Mutations in a nanobody designed against Arabidopsis ORC2

The target was origin of replication complex subunit 2 (ORC2) from Arabidopsis thaliana.

Target sequence: MEDIENIEEDEYGFSRNYFLAKELGGASKRSAHKLSDIHIVDEQELRETASTIEMKHSKEISELMSDYKTMYSKWVFELRCGFGLLMYGFGSKKALVEDFASASLTDYSVVVINGYLPSVNLKQVLLALAELLSELLKCKRKSSGSLSKGQETFPSRSMDDILSFLHGPQSGDKDCFICVVVHNIDGPALRDPESQQTLARLSSCSHIRLVASIDHVNAPLLWDKKMVHKQFNWLWHHVPTFAPYNVEGVFFPLVLAQGSTAQTAKTAAIVLQSLTPNGQNVFKILAEYQLSHPDEDGMPTDDLYSASRERFFVSSQVTLNSHLTEFKDHELVKTKRNSDGQECLNIPLTSDAIRQLLLDLNQ

Starting nanobody, numbered sequentially along the chain: QVQLQESGGGLVQPGGSLRLSCAASGFTFSYYAMYWVRQAPEKGLEWVSTISTGGGTTYYKDSVKGRFTVSRDNAKNTLYLQMNSLKPEDAAQYYCARGEPGFYILTKAPSYMDVRGQGTQVTVSS

Co-folded model of the target and the binder:
């Protein structure tokens, strides 16, 4: 617990966290304006300004990147000491953090979380970390005579159970850790309190180290004093890159874009594009049912099976359950029981968002 | 609809080279880490290489390290595998695969790989 106190308690800290939006043509006056009033054309202007900055100052930016590379050995040392690294500054830090990982973390297992996406399956992240930790500890204990068949799977366990395993008995070797890179820990997939508590608990594991980036000036408000001082243990690194947000900017606008309905539908459509055509068609049946039955709490699971089987999108209940598990893992669908005790499925979007989602899927 | 279409396979002599391509469509290619996997006759799928979403980080199975190079062109939605110094044990059906959109692992084969194409055959004969 070393140098984080001043950032949380001192409004001075936010002045460096402004990210100097003035250079990108952001509003110089922020006194009484609503944020929605500021963002009307901000994305296009921001992209144009960022392109101009890159063209105008390419030599200075290249020198800056070279200077950051000289700091990589210090960053590795800080990780070995048990600190988390928090990267802030204007411009996308994704390329910088990836270069650091590929150049300096080659001896470690690295898990990358894309926090700028609309959702991230943190349970799957924890499962992957549990498997990596088991393999790491198995190598350290190969002479111990432990005869487990190397199958310690946790798919049915809660996230709390998996986190408890990650906190369990550990090697005393300080060079024995898994690095977790979090692109935009303040991003839409991660900014809810439960996700932040999960990441904080993960960070407190002796064999886990976090490297994260932030872009929102209000990102520190995600954390209370316990999270900062006892769990994340951040060292703050100001690393402005002035790089364009080519990937993050689609989902996680730097400044203000908060379109609720269209953005929600687009983010869900991207996740659905990762599914099989039959999975997409099963989801469409549920979406169309929900639009035509706005007074119901969702579609009964048995009705979804019958409708999907009639259209030949599934051949069995097992196939349907596989699709439903994938939908739930991506938070596309929720379950609840209706007044009759039947299991029902619900898409947690407004009707307008669901209509937009169907339009996007039919393109 | 998600499609991955592999090409560029063929017959080569030991020590020869091939360049495989994987054309992606129906999804936002730049959001996914991508993998090359291969399958020899009567064997399961074997992970060959991993490339990050931006292409800046790559990993290889030990047996191909130094001989194979994975790359991607996100503007063209295309994944590549340059295979040099080919050996008879490299002969297999090669597939590209994509990972989870939310996270990926850079230092070992992931447990989830989405294989969708028919693959492309690489044959190495004396």
């Amino acid at each position: 617990m070393e140098d984080i106190e001043n950032i949380e308690e001192d409004e001075y800290g936010f002045s460096r966290n402004y990210f100097l939006a003035k250079e990108l043509g952001g509003a110089s006056k922020r006194s009484a304006h609503k944020l929605s009033d500021i963002h009307i054309v901000d994305e296009q202007e921001l992209r144009e300004t960022a392109s101009t900055i890159e063209m105008k100052h390419s030599k200075e930016i290249s020198e800056l990147m070279s200077d950051y590379k000289t700091m990589y050995s210090k960053w590795v040392f800080e990780l070995r000491c048990g600190f988390g690294l928090l990267m802030y500054g204007f411009g996308s830090k994704k390329a910088l953090v990836e270069d650091f990982a590929s150049a300096s973390l080659t001896d470690y297992s690295v898990v990358v979380i894309n926090g700028y996406l609309p959702s991230v399956n943190l349970k799957q992240v924890l499962l992957a970390l549990a498997e990596l930790l088991s393999e790491l500890l198995k190598c350290k204990r190969k002479s111990s005579g432990s005869l487990s068949k190397g199958q310690e799977t946790f798919p049915s366990r809660s996230m709390d159970d998996i986190l408890s395993f990650l906190h369990g008995p550990q090697s005393g070797d300080k060079d024995c850790f898994i690095c977790v890179v979090v692109h935009n820990i303040d991003g839409p997939a991660l900014r809810d309190p439960e996700s932040q508590q999960t990441l904080a608990r993960l960070s407190s594991c002796s064999h886990i180290r976090l490297v994260a980036s932030i872009d929102h000036v209000n990102a520190p408000l995600l954390w209370d004093k316990k999270m900062v001082h006892k769990q994340f243990n951040w060292l703050w690194h100001h690393v402005p890159t002035f790089a364009p947000y080519n990937v993050e900017g689609v989902f996680f606008p730097l400044v203000l874009a908060q379109g609720s309905t269209a953005q929600t539908a687009k983010t869900a459509a991207i996740v659905l594009q990762s599914l099989t055509p039959n999975g997409q068609n099963v989801f469409k049946i549920l979406a169309e049912y929900q639009l035509s039955h706005p007074d119901e709490d969702g579609m009964p699971t048995d009705d979804l099976y019958s409708a999907s089987r009639e259209r030949f999108f599934v051949s069995s209940q097992v196939t349907l359950n596989s699709h439903l598990t994938e939908f739930k893992d991506h938070e596309l669908v929720k379950t609840k029981r209706n007044s009759d005790g039947q299991e029902c499925l619900n898409i947690p979007l407004t009707s307008d968002a669901i209509r937009q989602l169907l339009l996007d899927l039919n393109q | 609809q998600v499609q991955l279409q592999e090409s560029g396979g063929g017959l080569v002599q030991p020590g020869g080279s091939l360049r495989l391509s994987c054309a992606a469509s129906g999804f936002t290619f730049s959001y996914y880490a991508m993998y090359w996997v291969r399958q020899a006759p009567e064997k399961g799928l074997e992970w060959v290489s991993t490339i990050s979403t931006g292409g800046g980080t790559t990993y290889y199975k030990d047996s191909v390290k130094g001989r194979f190079t994975v790359s991607r062109d996100n503007a063209k939605n295309t994944l590549y595998l340059q295979m040099n110094s080919l050996k008879p044990e490299d002969a297999a059906q090669y597939y590209c695969a994509r990972g989870e959109p939310g996270f990926y692992i850079l230092t070992k084969a992931p447990s989830y790989m989405d294989v969708r194409g028919q693959g492309t055959q690489v044959t190495v004969s004396s």

All structures and effects on binding were predictions from computer models of the interface, not measurements.

The first mutant was p.Thr57Ser + p.Lys61Ala + p.Ser111Arg. In the binder, CDR2 residue Thr57 rested against target Ser102, framework Lys61 had no lasting contact, and CDR3 residue Ser111 grazed target Glu131. Predicted binding was essentially unchanged, so the starting design remained the running best. Ser57 hydrogen-bonded to the backbone of target Glu98, while Arg111 reached target Gln124 and Ala128 and formed a salt bridge with Glu131. The cost of desolvating these polar groups may have offset their new bonds.

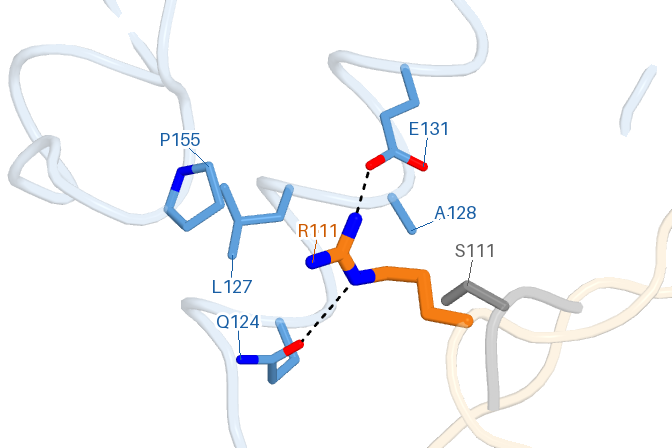
The p.Ser111Arg site, with the old side chain gray, the new one orange and target residues, including Gln124, Ala128 and Glu131, blue. Each close-up shows one of several predicted models, with close polar atoms joined by dashes; the discussion ignores those that don't recur across predictions.

The mutant p.Tyr112Trp + p.Met113Phe changed two CDR3 residues that lacked consistent target contacts. It was predicted to leave binding about the same and was set aside. The binder shifted, and Trp112 lay against target Leu127, Ala128 and Glu131, while Phe113 found no partner. Binder Thr53 lost its hydrogen bond to target Lys94, so gains and losses may have balanced.

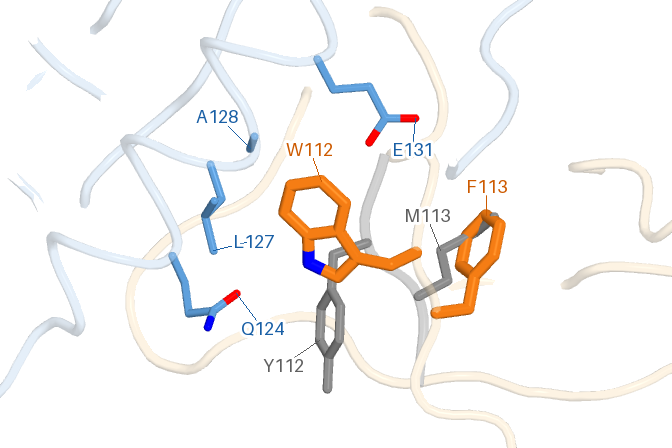
The p.Tyr112Trp + p.Met113Phe sites near target Leu127, Ala128 and Glu131, with the old binder overlaid on the new pose.

In p.Thr50Ile + p.Lys61Ala, neither the CDR2 threonine nor the framework lysine had engaged the target. No appreciable change in binding was predicted, and neither mutation was kept. The replacements also lacked contacts, which probably explained the indifference.

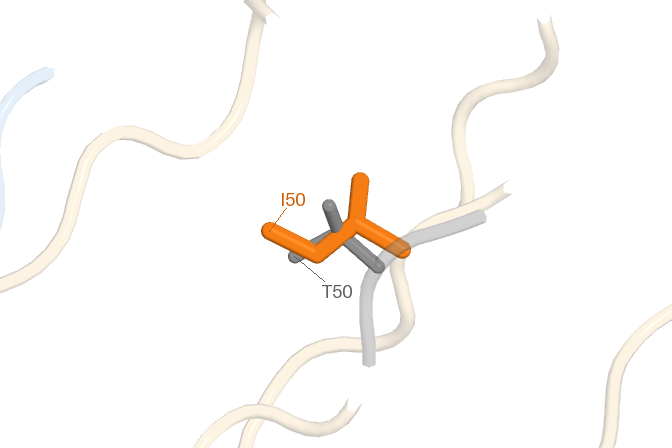
The p.Thr50Ile site, with no target residue close enough to draw.

Next, p.Tyr112Trp alone replaced the unengaged CDR3 tyrosine. It was predicted to improve binding slightly and became the running best. Trp112 made no persistent contact in this model, but binder Thr57, Glu100 and Thr107 gained contacts with target Glu98, Gln124 and Tyr108, respectively. The benefit may therefore have been indirect.

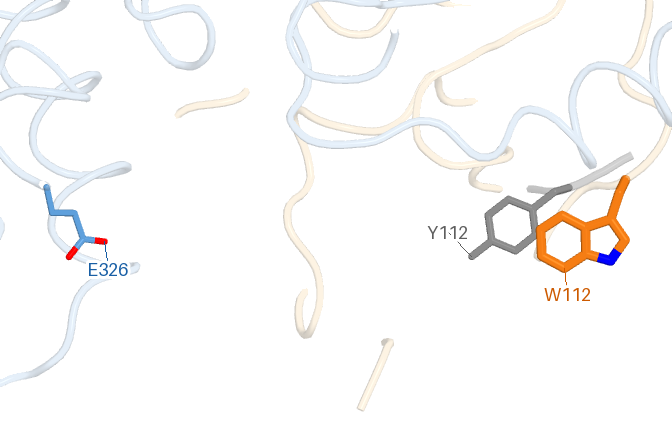
The p.Tyr112Trp site with target Glu326.

The mutant p.Tyr31Leu + p.Thr57Val replaced a CDR1 tyrosine lying against target Leu117, Pro118 and Phe251, and a threonine now hydrogen-bonded to target Glu98. The pair was predicted to improve binding and was carried forward. Leu31 touched only target Phe251, Val57 sat against target Glu98 and Ser102, and binder Trp112 settled on target Ala128. Compact nonpolar side chains may have fitted these surfaces better, though neither mutation was tested alone.

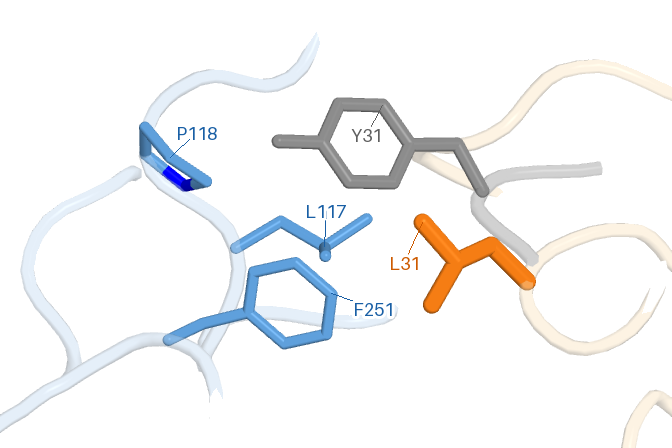
The p.Tyr31Leu site with target Leu117, Pro118 and Phe251.

With p.Ala33Thr, a CDR1 alanine without a target partner became larger and branched. This was predicted to impair binding, so alanine stayed. Thr33 found no partner either, and binder Tyr59 and Tyr104 actually gained hydrogen bonds. The contacts did not explain the loss.

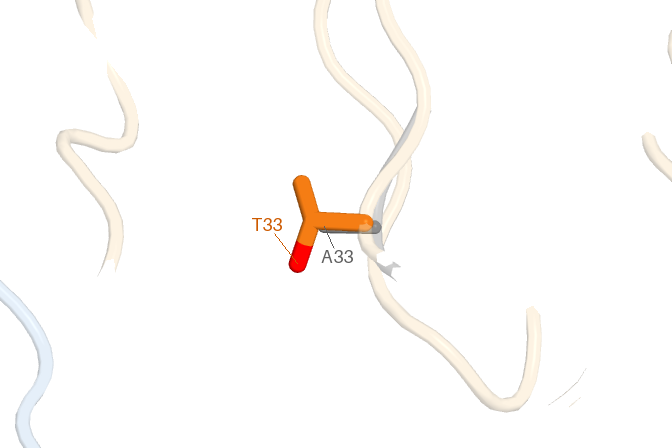
An overlay of the p.Ala33Thr site, with no target residue within drawing range.

The mutant p.Thr28Ile + p.Ala109Lys altered positions in CDR1 and CDR3, neither in regular contact with the target. It was predicted to impair binding severely and was dropped. Neither new side chain engaged the target, but the binder moved, and its Lys108 lost both its packing against target Leu132 and its salt bridge to Glu135. A second lysine beside Lys108 may have disturbed the loop.

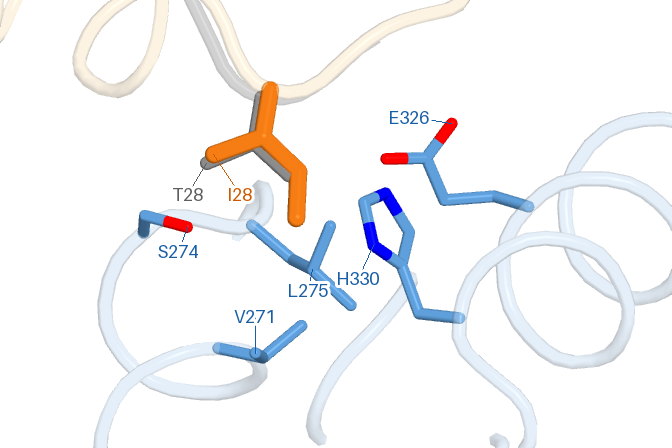
An overlay of p.Thr28Ile near target Val271, Ser274 and Leu275.

The mutation p.Leu106Met changed a CDR3 residue that touched target Val110 and Val112 and shared a backbone hydrogen bond with Val110. Predicted binding hardly moved, and leucine was retained. Met106 preserved that bond and touched target Ala101 and Val110, apparently trading one hydrophobic contact for a comparable one.

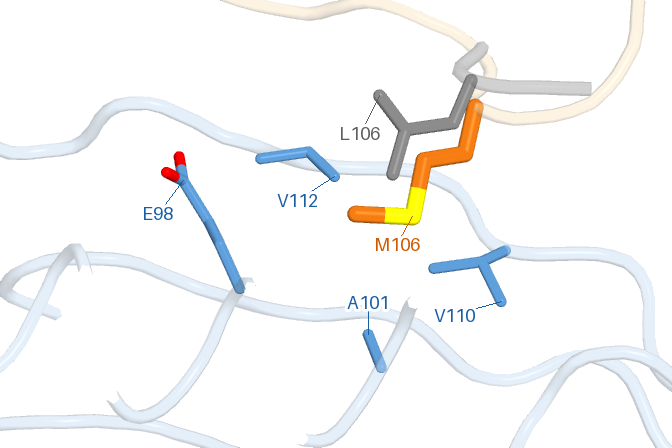
An overlay of p.Leu106Met with target Ala101, Val110 and Val112.

In p.Lys108Arg, the original CDR3 lysine formed salt bridges with target Glu131 and Glu135 and lay along Leu132. Arginine was predicted to improve binding slightly and entered the running best. It kept the same partners, so the contacts offered no clear explanation, although its broader charged group may have suited the two glutamates.

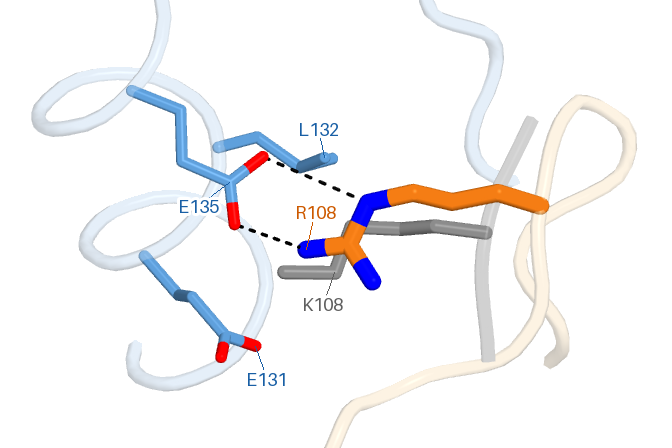
The p.Lys108Arg site with target Glu131, Leu132 and Glu135.

The mutant p.Arg108Lys + p.Val115Tyr reverted that salt-bridging arginine and enlarged a CDR3 valine with no target partner. Binding was predicted to stay about level, and the running best stood. Lys108 held both salt bridges, while Tyr115 remained unengaged, suggesting that either positive side chain could serve at position 108.

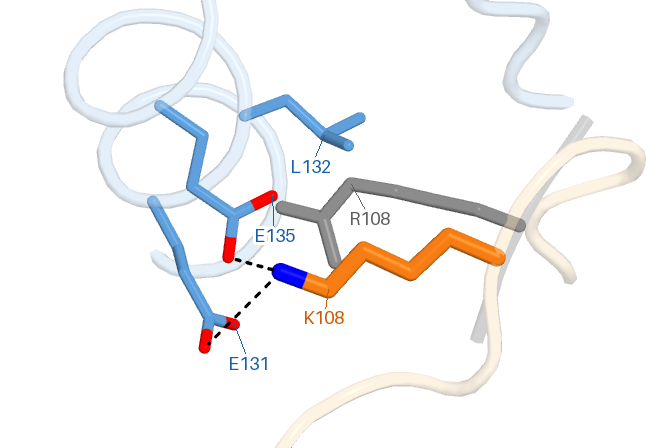
An overlay of p.Arg108Lys with target Glu131, Leu132 and Glu135.

In p.Arg108Lys + p.Ala109Lys, the same reversion accompanied replacement of the neighboring, noncontacting alanine. This was predicted to impair binding greatly and was discarded. Lys108 now only brushed target Ser109, Leu132 and Glu135, and Lys109 gained nothing. Because Lys108 had been tolerated before, and both mutants containing Lys109 lost the salt bridging, Lys109 was the likely cause.

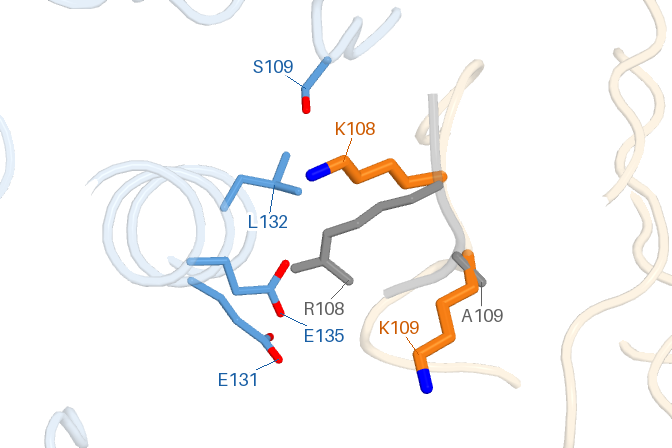
The p.Arg108Lys + p.Ala109Lys sites with target Ser109, Glu131, Leu132 and Glu135.

The mutant p.Tyr104Lys + p.Trp112His replaced two CDR3 aromatics. Tyr104 lay against target Val112 and bonded to its backbone, while Trp112 covered target Leu127 and Ala128. The mutations were predicted to impair binding sharply and were not kept. The binder could not be placed reliably, leaving its new contacts unknown. Lost hydrophobic packing was a plausible reason, but the two effects could not be separated.

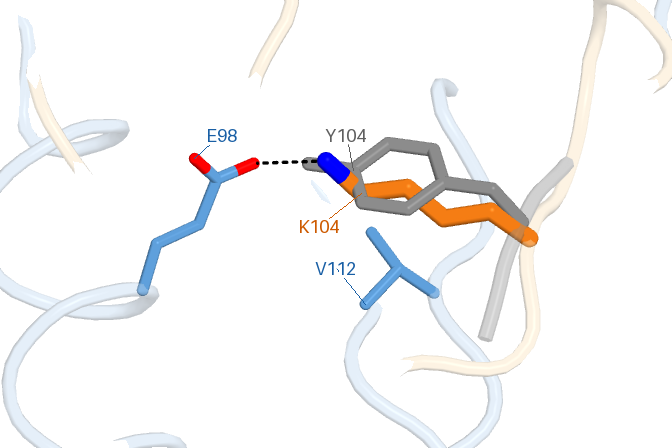
An overlay of p.Tyr104Lys with target Glu98 and Val112.

The mutant p.Tyr35Trp + p.Arg108Lys changed a noncontacting CDR1 tyrosine and the arginine bridging target Glu131 and Glu135. Predicted to impair binding, it too was dropped. Trp35 had no stable target contact, and Lys108 retained only the salt bridge to target Glu135. The reversion had mattered little alongside p.Val115Tyr, so the bulk of Trp35 may have contributed.

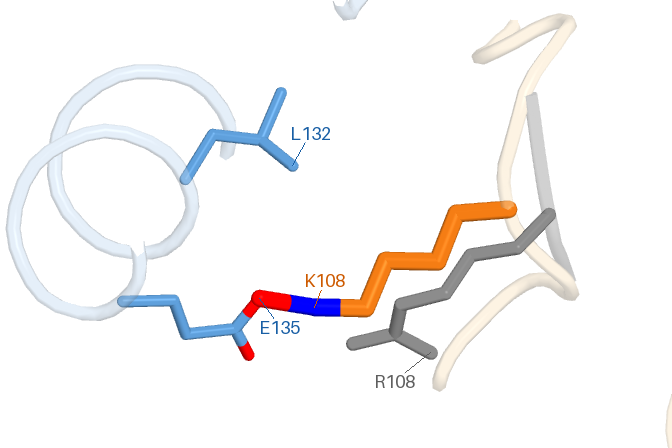
An overlay of p.Arg108Lys with target Leu132 and Glu135.

Next came p.Thr53Asp + p.Gly54Ser + p.Leu106Met + p.Arg108Lys. In CDR2, Thr53 hydrogen-bonded to target Lys94 and Gly54 had no partner; in CDR3, Leu106 held target Val110, and Arg108 held target Glu131, Leu132 and Glu135. Together the mutations were predicted to improve binding, and all entered the running best. Asp53 formed a salt bridge with target Lys94, though close to the like-charged Glu98, and Ser54 stayed free. Met106 spread across target Ala101, Ser102 and Val110, while Lys108 kept target Leu132 and Glu135. The new charge pair and wider packing may have helped, but methionine alone had been neutral and no single mutation could be credited.

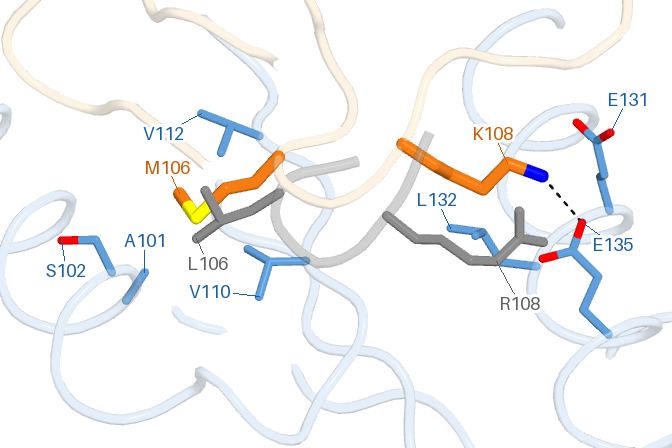
The p.Leu106Met + p.Arg108Lys sites with target Ala101, Ser102, Val110, Leu132 and Glu135.

In p.Met106Phe + p.Trp112Phe, the methionine had touched target Ala101, Ser102 and Val110, and the tryptophan target Leu127 and Ala128. The exchange was predicted to impair binding and was rejected. Phe106 kept the backbone bond and touched target Val110 and Val112, whereas Phe112 met target Glu131, Gln151 and Glu152. Both positions gave up their former partners on target helices, which may have accounted for the decline.

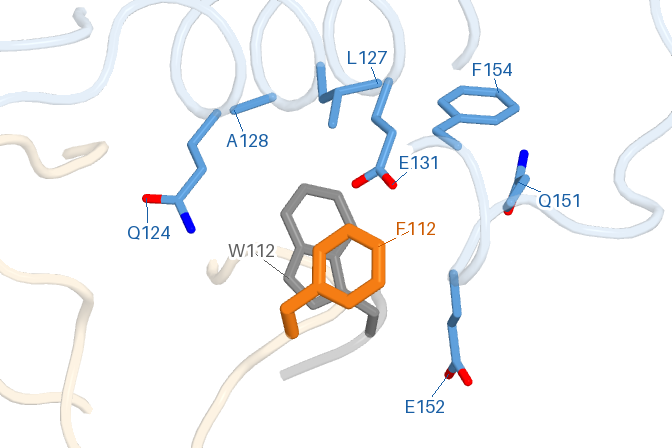
The p.Trp112Phe site with target Leu127, Ala128, Glu131, Gln151 and Glu152.

The mutant p.Asp53Glu + p.Ser54Gly lengthened the aspartate near target Lys94 and Glu98 and removed the unengaged serine side chain. It was predicted to improve binding slightly and was adopted. Glu53 hydrogen-bonded to target Asn114 in place of the salt bridge, and Gly54 had no contact. Relief of repulsion from target Glu98 may have helped, as may glycine's flexibility.

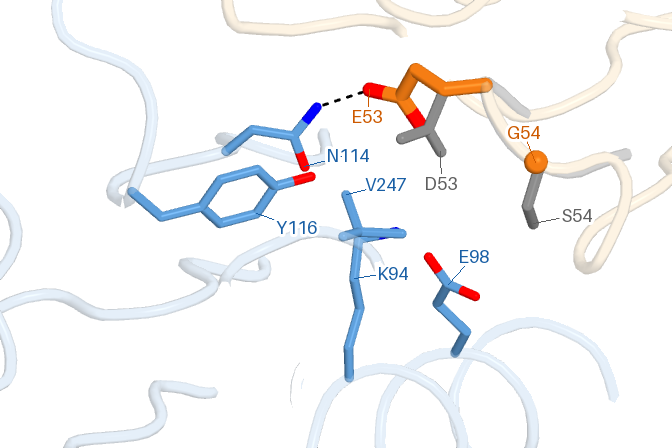
The p.Asp53Glu + p.Ser54Gly sites with target Lys94, Glu98 and Asn114.

The mutation p.Thr107Asn replaced a CDR3 threonine that nestled against target Ser109 and Val110 and bonded to the latter's backbone. Asparagine was predicted to impair binding, so threonine stayed. Asn107 bonded to the backbones of target Tyr108 and Val110 and still touched Ser109, but no longer packed against Val110. Threonine's branched shape was probably worth more than the added hydrogen bond.

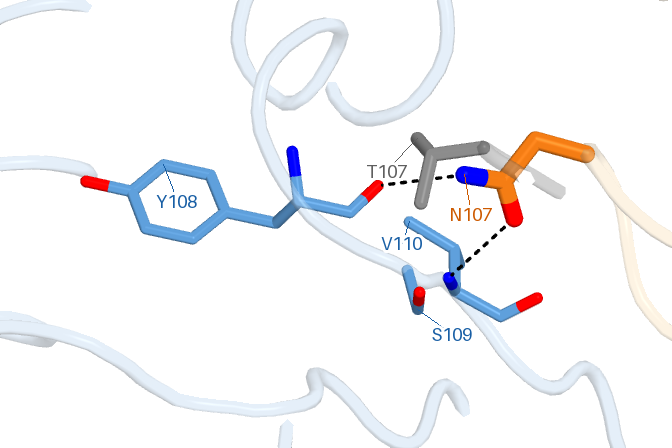
The p.Thr107Asn site with target Tyr108, Ser109 and Val110.

The best design overall carried p.Tyr31Leu + p.Thr53Glu + p.Thr57Val + p.Leu106Met + p.Tyr112Trp. This combination was predicted to improve binding greatly over the start, and its interface was modelled with confidence.

Final sequence: QVQLQESGGGLVQPGGSLRLSCAASGFTFSLYAMYWVRQAPEKGLEWVSTISEGGGVTYYKDSVKGRFTVSRDNAKNTLYLQMNSLKPEDAAQYYCARGEPGFYIMTKAPSWMDVRGQGTQVTVSS

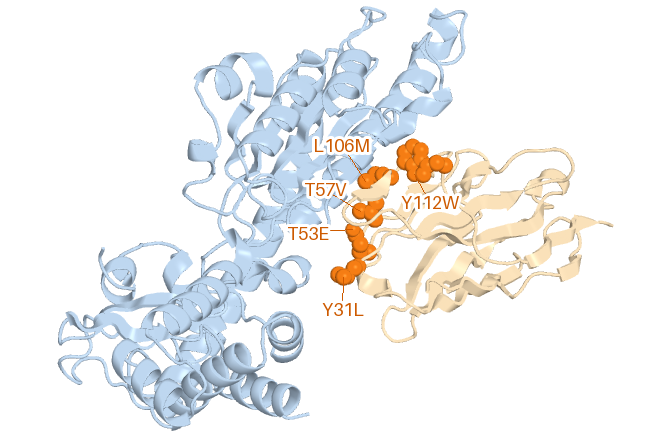
The whole final complex, with the target pale blue, the binder pale orange and side chains that differ from the start as orange spheres.

The predictions favored a CDR3 running along the target's strand, with binder Gly102, Tyr104 and Met106 making backbone hydrogen bonds to target Asn114, Val112 and Val110. Hydrophobic side chains flanked this pairing: Phe103 against target Ile113 and Val125, Ile105 against target Val111 and Leu132, and Trp112 against target Ala128. The preferred binder also had tyrosine at 104, methionine or leucine at 106, threonine at 107, and lysine or arginine at 108 facing target Glu135. Outside CDR3, it had aliphatic residues at 31 and 57 and glutamate at 53, each supported only in combination.

The predictions disfavored lysine at binder position 109, threonine at 33, asparagine at 107 and possibly tryptophan at 35. They also went against polar replacements at 104 and 112 together, and paired phenylalanines at 106 and 112. Overall, they favored preserving the strand pairing, its hydrophobic packing and the adjoining salt bridge over simply adding polar contacts.